# Point mutations in a minibinder against a SWIM-type domain-containing protein

The binder covers a stretch of β-strands and neighbouring loops on its target, a SWIM-type domain-containing protein. Small and nonpolar side chains line this surface, with charged ones, many of them acidic, around it. The binder has 75 residues and includes a helix and four strands.

Target sequence: MDNQEQNPSGTELEAKLEQLNRFTRRTLTQEEVFLFDVRLCDNEIDRDGERFSLEALEQLKALFVGKTGIFDHDPKGENQTARIYAAELVQEPERVTSAGEVYTFLKGHAYMVRTDANRDLIREIDGGIKKEVSISCAAVSQTCSVCGSDRRKNPCAHRVGQLYGEKRCHVVLSDVTDAYEWSFVAVPAQREAGVTKQFGMETDGERRCKQLEQQLQNRNALLNRVENSLRQEIVRLRFLVEGSAAQDAVSAAVERMSLEELLGFQETLRTKQKHLCQAQLRTPEPQEQNGAFRMG

Starting binder: MVDLPALVARHERYAREALRRYAAEHDDDDDDDPRGLVIHKRLRADDGTEFKLKVFAYADDDGEIRLEVEIRVYD

Folding the sequences together gives this model.
């Protein structure tokens, strides 16, 4: 596949530069920018059983013009941004989605200002390594594909993924009111969807239990990562506030604490840290009040 | 590596701001239903695990914005 911006004509390039320069403080030249296209989203049913309506795609087309793209995984990504300067819907008339619609996707036309800091990113995008994007947007309506009921305001009994007649139930997102950001994602590993359907061996209840167990396991894994980060911060903060005495015992105790205990200990240490900072005012004052509980 | 706590916090702030803008643009004096919106973000970790972050934002009876956060993970 050729690169996303295949040698536009001089007039075509001038039009693109004019469009993107609506968003810049000064007119940028062809040599100062890198132009590329991104597939922002489409009307296909995703892995969560949700899709955008065609009307939502039209709304997103307008909402994403001017929005910046960032890297979600790059701690230094604030210097590596792109901006959508124009957007269009593209239909593939010979392709039909799982919902029976003509496949339609939202194409964003994007630019980056070339800098020394983003040369490697530009090479990765130009080389096809960083080609997937993820969007963030706000939708008001989530309707059942079978009956049209809004799933938050008037929930129905239809279950996502179940067949009702010949139609598989899914969620239709509509009334999109805002777009927040878009981001490059890591190159996807091939998803091994490994689930082999076995005739008559698994009931709907058994399938739901498996799905819920997997969701619980994955949420627990995320919680464990958050807890470990919190434990590390608490150990560091305790050292700053109370010094190195008994540090091995404190580290061992922190490893055994529940999340509620960790949050309480963190608040205690933050309160002590605040009092130590106040001591630099050279005024002998009564002790400050202890900190309150915070919800985690 | 994705910093999930920071990503979640950023989307929580976005959800509050989006609901405030939506409420300011829509007078709901004639509506019985509380206004709410859902923020959607798909993520992929370094090991290829897919996540979907959903943040539901709505106003409670006191007019305070409440958030309900859901993270779904796919194999």
């Amino acid at each position: 596949m050729d690169n996303q911006e295949q040698n536009p004509s001089g007039t075509e390039l001038e039009a693109k530069l004019e469009q993107l320069n609506r968003f810049t403080r000064r007119t940028l030249t062809q040599e100062e920018v890198f132009l590329f296209d991104v597939r922002l989203c489409d009307n296909e049913i995703d892995r969560d059983g949700e899709r955008f309506s065609l009307e939502a795609l039209e709304q997103l087309k307008a909402l994403f013009v001017g929005k910046t793209g960032i890297f979600d995984h790059d701690p230094k990504g604030e210097n590596q941004t792109a901006r959508i300067y124009a957007a269009e819907l593209v239909q593939e008339p010979e392709r039909v989605t799982s919902a029976g619609e003509v496949y339609t996707f939202l194409k964003g036309h994007a630019y980056m200002v070339r800098t020394d800091a983003n040369r490697d990113l530009i090479r990765e995008i130009d080389g096809g390594i960083k080609k997937e994007v993820s969007i963030s947007c706000a939708a008001v309506s989530q309707t059942c594909s079978v009956c049209g009921s809004d799933r938050r305001k008037n929930p129905c009994a239809h279950r996502v993924g179940q067949l009702y007649g010949e139609k598989r139930c899914h969620v239709v997102l509509s009334d999109v009111t805002d777009a927040y950001e878009w981001s490059f994602v890591a190159v996807p590993a091939q998803r091994e969807a490994g689930v082999t359907k076995q005739f008559g061996m698994e009931t709907d209840g058994e399938r739901r239990c498996k799905q819920l167990e997997q969701q619980l396991q994955n949420r627990n894994a995320l919680l464990n990562r958050v807890e470990n980060s919190l434990r590390q911060e608490i150990v560091r903060l305790r050292f700053l506030v109370e010094g190195s005495a008994a540090q091995d015992a404190v580290s061992a105790a922190v490893e055994r604490m529940s999340l509620e205990e960790l949050l309480g200990f963190q608040e205690t240490l933050r309160t002590k840290q605040k009092h130590l900072c106040q001591a630099q005012l050279r005024t002998p004052e009564p002790q400050e009040q202890n900190g309150a509980f915070r919800m985690g | 590596m994705v910093d999930l706590p920071a990503l979640v916090a950023r989307h929580e702030r976005y959800a509050r701001e989006a609901l405030r803008r939506y409420a300011a643009e829509h007078d709901d004096d004639d509506d019985d239903d509380p206004r709410g919106l859902v923020i959607h973000k798909r993520l992929r970790a370094d090991d290829g695990t897919e996540f979907k972050l959903k943040v539901f934002a709505y106003a409670d009876d006191d007019g305070e914005i409440r958030l309900e956060v859901e993270i779904r993970v796919y194999d």

Every structure described here, and every gain, loss or lack of change in binding, is computed rather than measured. Each mutant is made from and compared with the parent, meaning the best design so far. All mutations are in the binder, and target residues are labelled as such.

## 1. A18M

Where A18M is made, the binder's predicted affinity drops steeply. A18, in the helix, only grazes target A138 and D178, and with methionine there the binder cannot be placed reliably. The space probably cannot take a long side chain, and alanine stays.

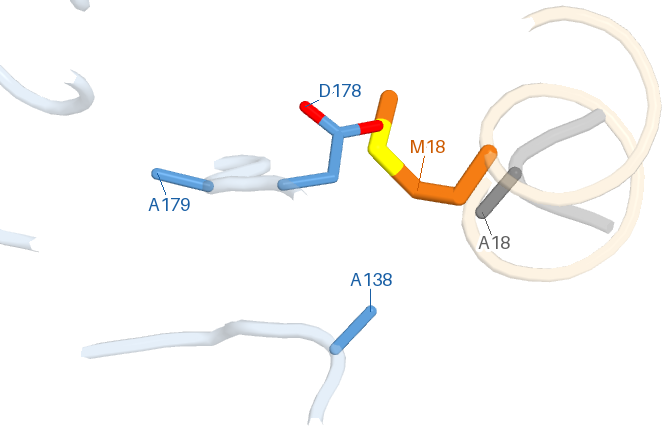
A18M laid onto the parent's pose, with the old side chain in gray, the new one in orange and target A138, D178 and A179 in blue. Dashes in these pictures mark polar contacts in a single prediction; the description keeps to bonds found in a majority of the models.

## 2. V73I

By the model's reckoning, the V73I mutant is about as good a binder as the parent. Neither residue makes lasting contact with the target from this site in the fourth strand, which may be why the extra carbon matters little despite a shifted pose. The parent is kept.

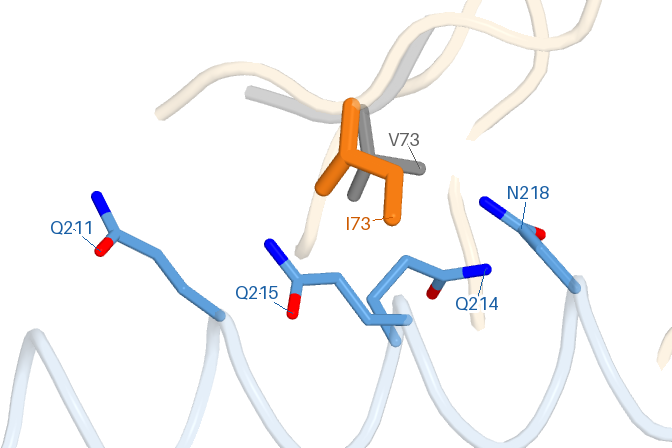
V73I with target Q211, Q214, Q215 and N218, the parent laid onto the mutant's pose.

## 3. I39L

With I39L, the binder is predicted to hold the target far less tightly. I39, in the first strand, rests against target A138, whereas the mutant has no dependable binding geometry. Leucine is the same size but lacks β-branching, so poorer fit or a weaker preference for strands may be responsible. Isoleucine stays.

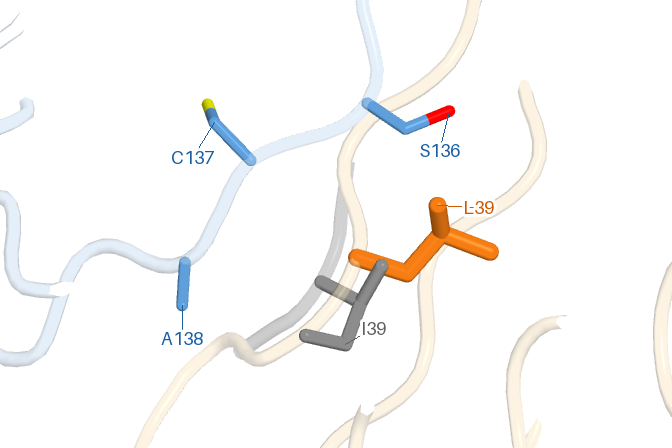
I39L with target S136, C137 and A138.

## 4. Y74F

For Y74F, the predicted affinity is improved. Y74, in the fourth strand, lies against target loop residues R47 and D48 and hydrogen-bonds to the latter. Phenylalanine keeps the packing without that bond, the pose shifts, and binder R10 loses its salt bridge to target D72.

These losses do not explain the gain, although the hydroxyl may cost more to remove from water than its bond repays. Y74F is carried forward.

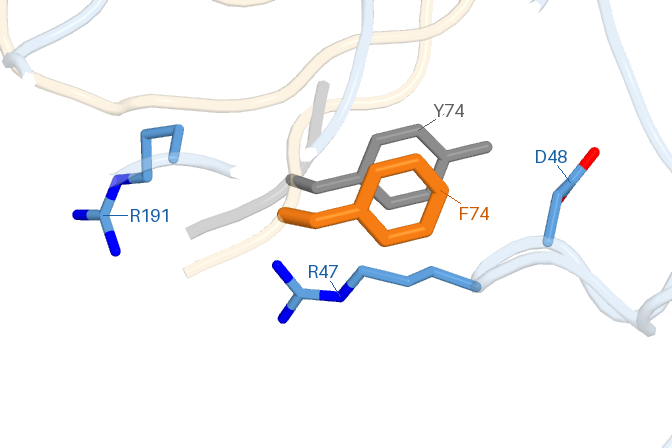
Y74F with target R47, D48 and R191.

## 5. F74H

Where F74H is made, the modelled affinity falls. Histidine keeps the packing with target R47 and D48 and restores a hydrogen bond to the aspartate. In the shifted pose, binder K54 settles against target E50 but loses its salt bridge to target D48. Together with tyrosine, this suggests that a nonpolar ring suits the site better than a hydrogen-bonding one. F74 stays.

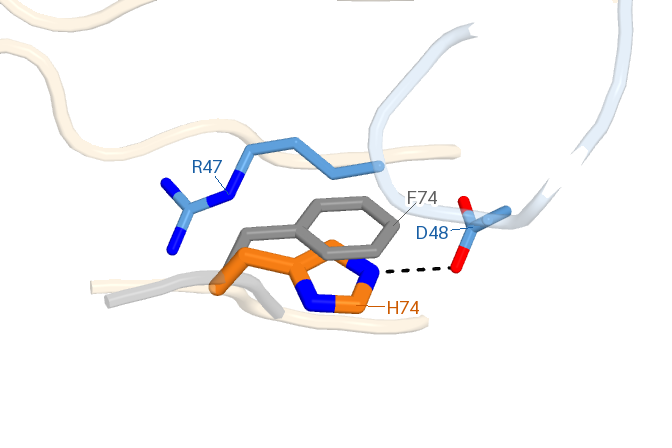
F74H with target R47 and D48, the parent laid onto the mutant's pose.

## 6. R44K

The model rates the R44K mutant about level with the parent. R44, in the second strand, touches target E132 and V185 and forms a salt bridge with the glutamate. Lysine keeps the bridge and, as the pose adjusts, trades the packing for a backbone hydrogen bond with target V187. Either positive side chain seems adequate, and the parent is kept.

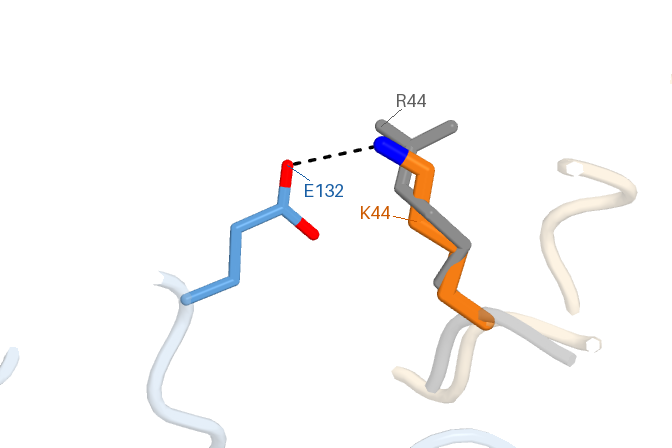
R44K with target E132, the parent laid onto the mutant's pose.

## 7. A15V

With A15V, the binder is expected to bind much less tightly. A15, in the helix, has no persistent target contact, yet the mutant cannot be positioned with confidence. Interface contacts do not explain this; valine may crowd the binder's own fold or weaken its helix. Alanine stays.

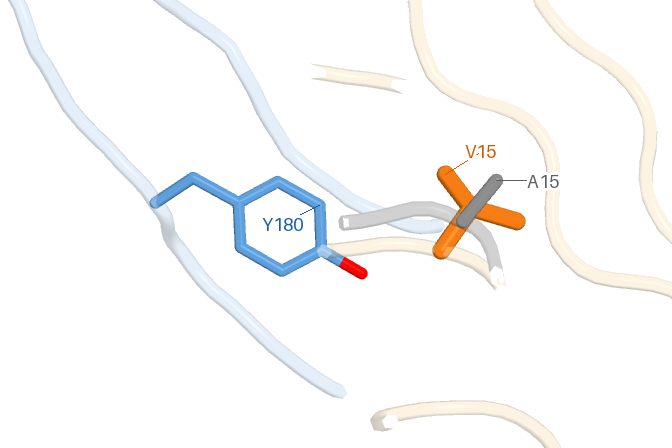
A15V laid onto the parent's pose, with target Y180.

## 8. H40Y

For H40Y, the computed affinity is essentially unaltered. Both residues pair through their backbone with target C137. Tyrosine gives up the histidine's contact with target L173, and binder L37 leaves target A138 as the pose shifts. The backbone pairing may matter more here than the choice of ring. The mutation is not kept.

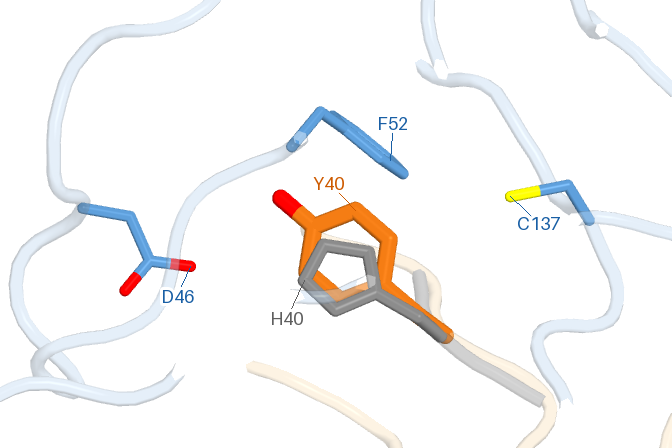
H40Y with target D46, F52 and C137, the parent laid onto the mutant's pose.

## 9. F74D

Where F74D is made, the predicted affinity declines. Aspartate forms a salt bridge with target R47 but forfeits the ring's packing against target R47 and D48. The pose shifts, binder K41 switches its salt bridge from target E181 to D72, and binder K54 loses its bridge to target D48. The new charge pair apparently cannot replace the ring, so F74 stays.

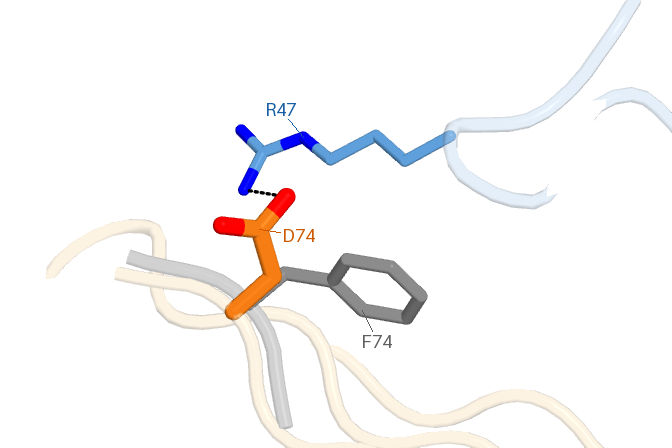
F74D with target R47, the parent laid onto the mutant's pose.

## 10. D75W

By the model's estimate, the D75W mutant binds about as well as the parent. This terminal residue hydrogen-bonds to target R47 through its backbone in either form, which probably explains the tolerance. The pose shifts and binder V38 loses its packing against target A139. The parent is kept.

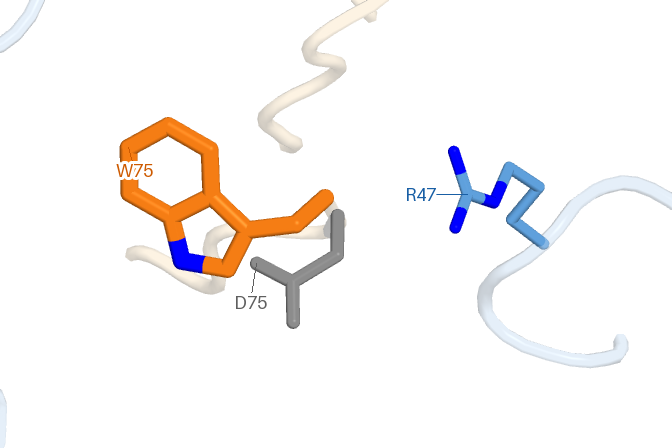
D75W with target R47, the parent laid onto the mutant's pose.

## 11. R21L

With R21L, the binder is predicted to bind less tightly. R21 reaches from the helix to form a salt bridge with target D178, while leucine finds no regular partner. Binder P34 meets target K153 in the shifted pose, but this seems not to offset the lost charge pair. Arginine stays.

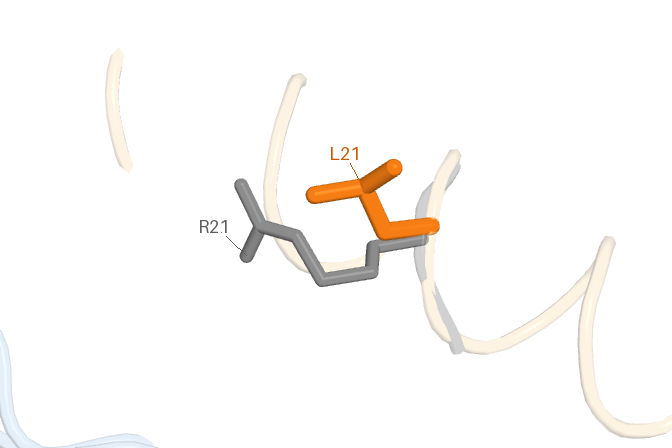
R21L, the parent laid onto the mutant's pose, with no target residue near enough to draw.

## 12. G36M

For G36M, the modelled affinity is improved. G36, in the first strand, only brushes target V140, whereas methionine lies against target A138 and V140. Binder L37 moves off target A138, contacts target Q142 and takes over the backbone hydrogen bond to target A139 from binder V38, which also loses its packing there. Binder D31 gains a salt bridge with target K153.

The strand thus appears to slide along the target. The benefit may come from covering the nonpolar patch, from this rearrangement, or from both. G36M is carried forward with Y74F.

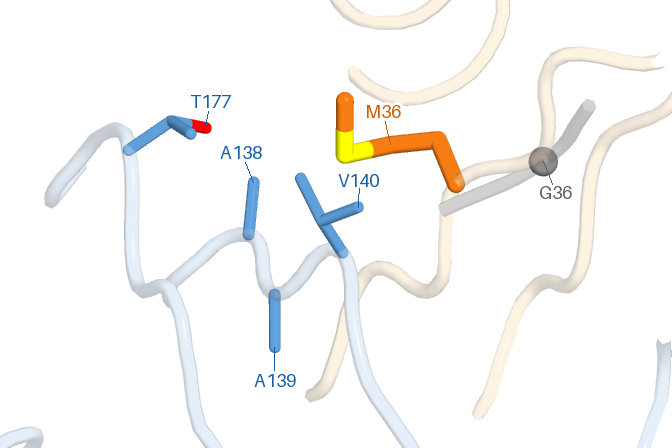
G36M with target A138, A139, V140 and T177, the parent laid onto the mutant's pose.

## 13. R44Y

Where R44Y is made, the computed affinity falls sharply. In this parent R44 has no sustained target contact. Tyrosine lies against target V185 and V187, but the binder as a whole sits differently, so the local packing may come at the expense of the wider interface. Arginine stays.

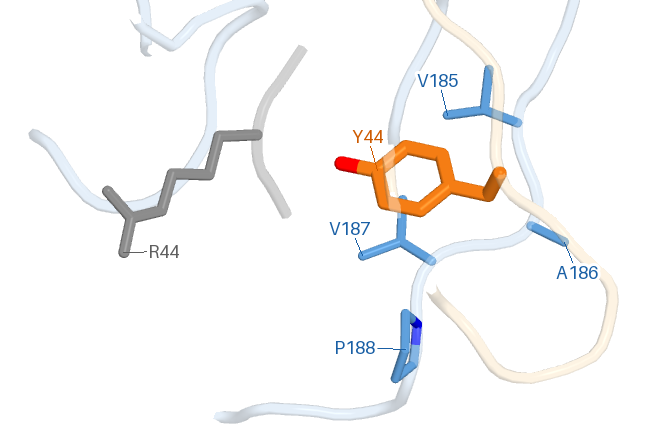
R44Y with target V185, A186, V187 and P188, the parent laid onto the mutant's pose.

## 14. R72K

By the model's reckoning, the R72K mutant is a far weaker binder than the parent. R72, in the fourth strand, both presses against target D48 and forms a salt bridge with it. Lysine retains only the bridge, and the binder adopts a different pose. Arginine's reach and flat guanidinium group may matter beyond its charge, and R72 stays.

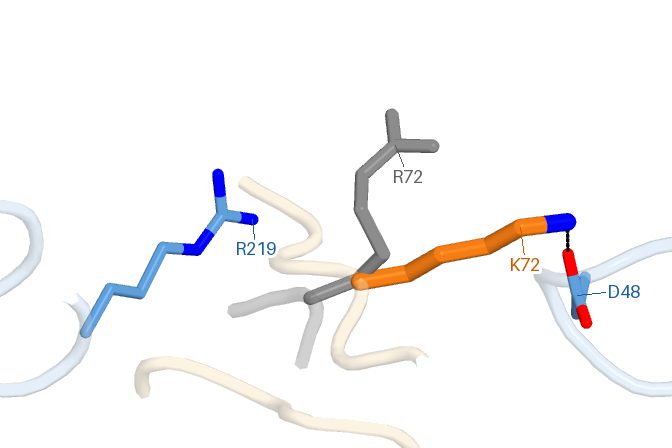
R72K with target D48 and R219, the parent laid onto the mutant's pose.

## 15. K41H

With K41H, the binder is predicted to grip the target more tightly. K41, in the first strand, forms a salt bridge with target D46 and a backbone hydrogen bond with target I135. Histidine keeps the backbone bond and, in a shifted pose, replaces the bridge with a hydrogen bond and packing against target D46. A compact polar ring plausibly fits here better than a flexible charged chain. K41H is carried forward.

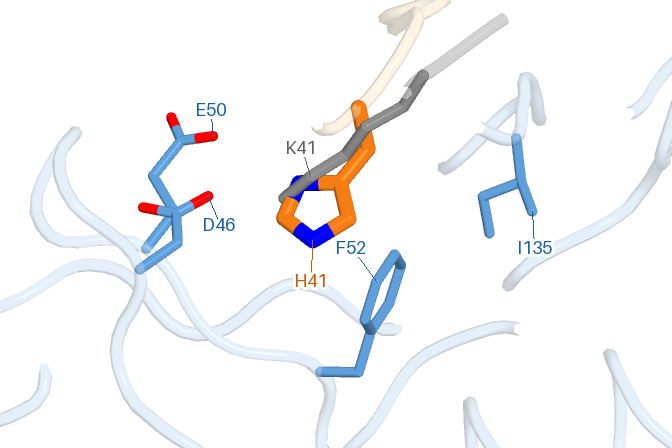
K41H with target D46, E50, F52 and I135.

## 16. R44Y with H41 present

For R44Y in this parent, the predicted affinity is about unaltered. R44 now forms a salt bridge with target E132, which tyrosine exchanges for contact with target V185. The pose only shifts, and binder H41 gains packing against target F52 and a backbone hydrogen bond to target S134.

This parent differs from that of mutant 13 only by K41H, so histidine may steady the pose enough to tolerate tyrosine. R44Y is not kept.

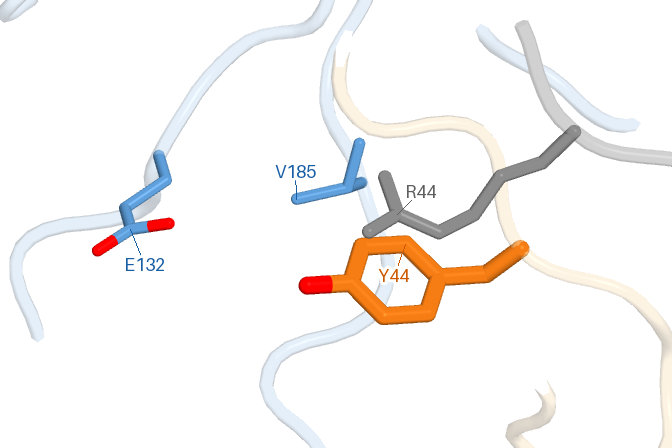
R44Y with target E132 and V185.

## The resulting design

The best design is G36M/K41H/Y74F. It is predicted to bind far better than the starting binder, and its interface is modelled with confidence.

Final binder: MVDLPALVARHERYAREALRRYAAEHDDDDDDDPRMLVIHHRLRADDGTEFKLKVFAYADDDGEIRLEVEIRVFD

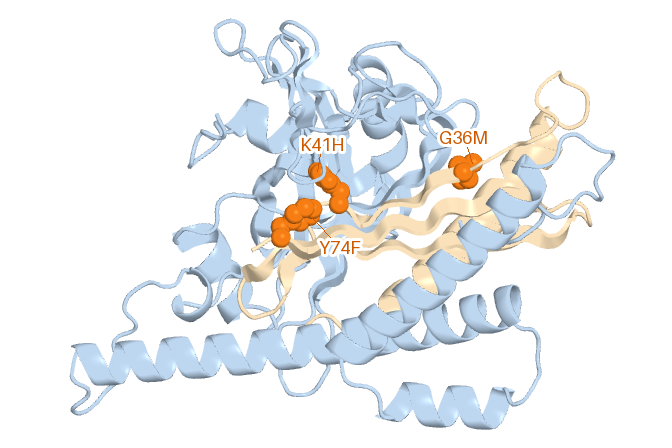
The whole complex, with the target in pale blue, the binder in pale orange and the G36M/K41H/Y74F side chains as orange spheres.

## What the target wants from a binder

The predictions favor a binder strand paired with the target's, with the backbones of binder L37, I39 and H41 bonded to target A139, C137 and I135, respectively. Along it they prefer nonpolar methionine at 36, β-branched isoleucine at 39 and histidine at 41, although position 39 is tested only in the earlier strand pairing.

At target R47 and D48, they favor a nonpolar ring at binder position 74 and arginine at 72. Binder K52 and K54, both untested, complement the acidic residues nearby. On the binder's helix, they favor small residues at 15 and 18 and an arginine at 21 facing target D178.

The changes to avoid are added bulk at those alanines, polar groups at 74 and loss of the charge at 21. Even conservative swaps at 39 and 72 carry large predicted costs. Binder positions 40, 73 and 75 accept the replacements tried without benefit, while tyrosine at 44 is tolerated only in the parent carrying H41.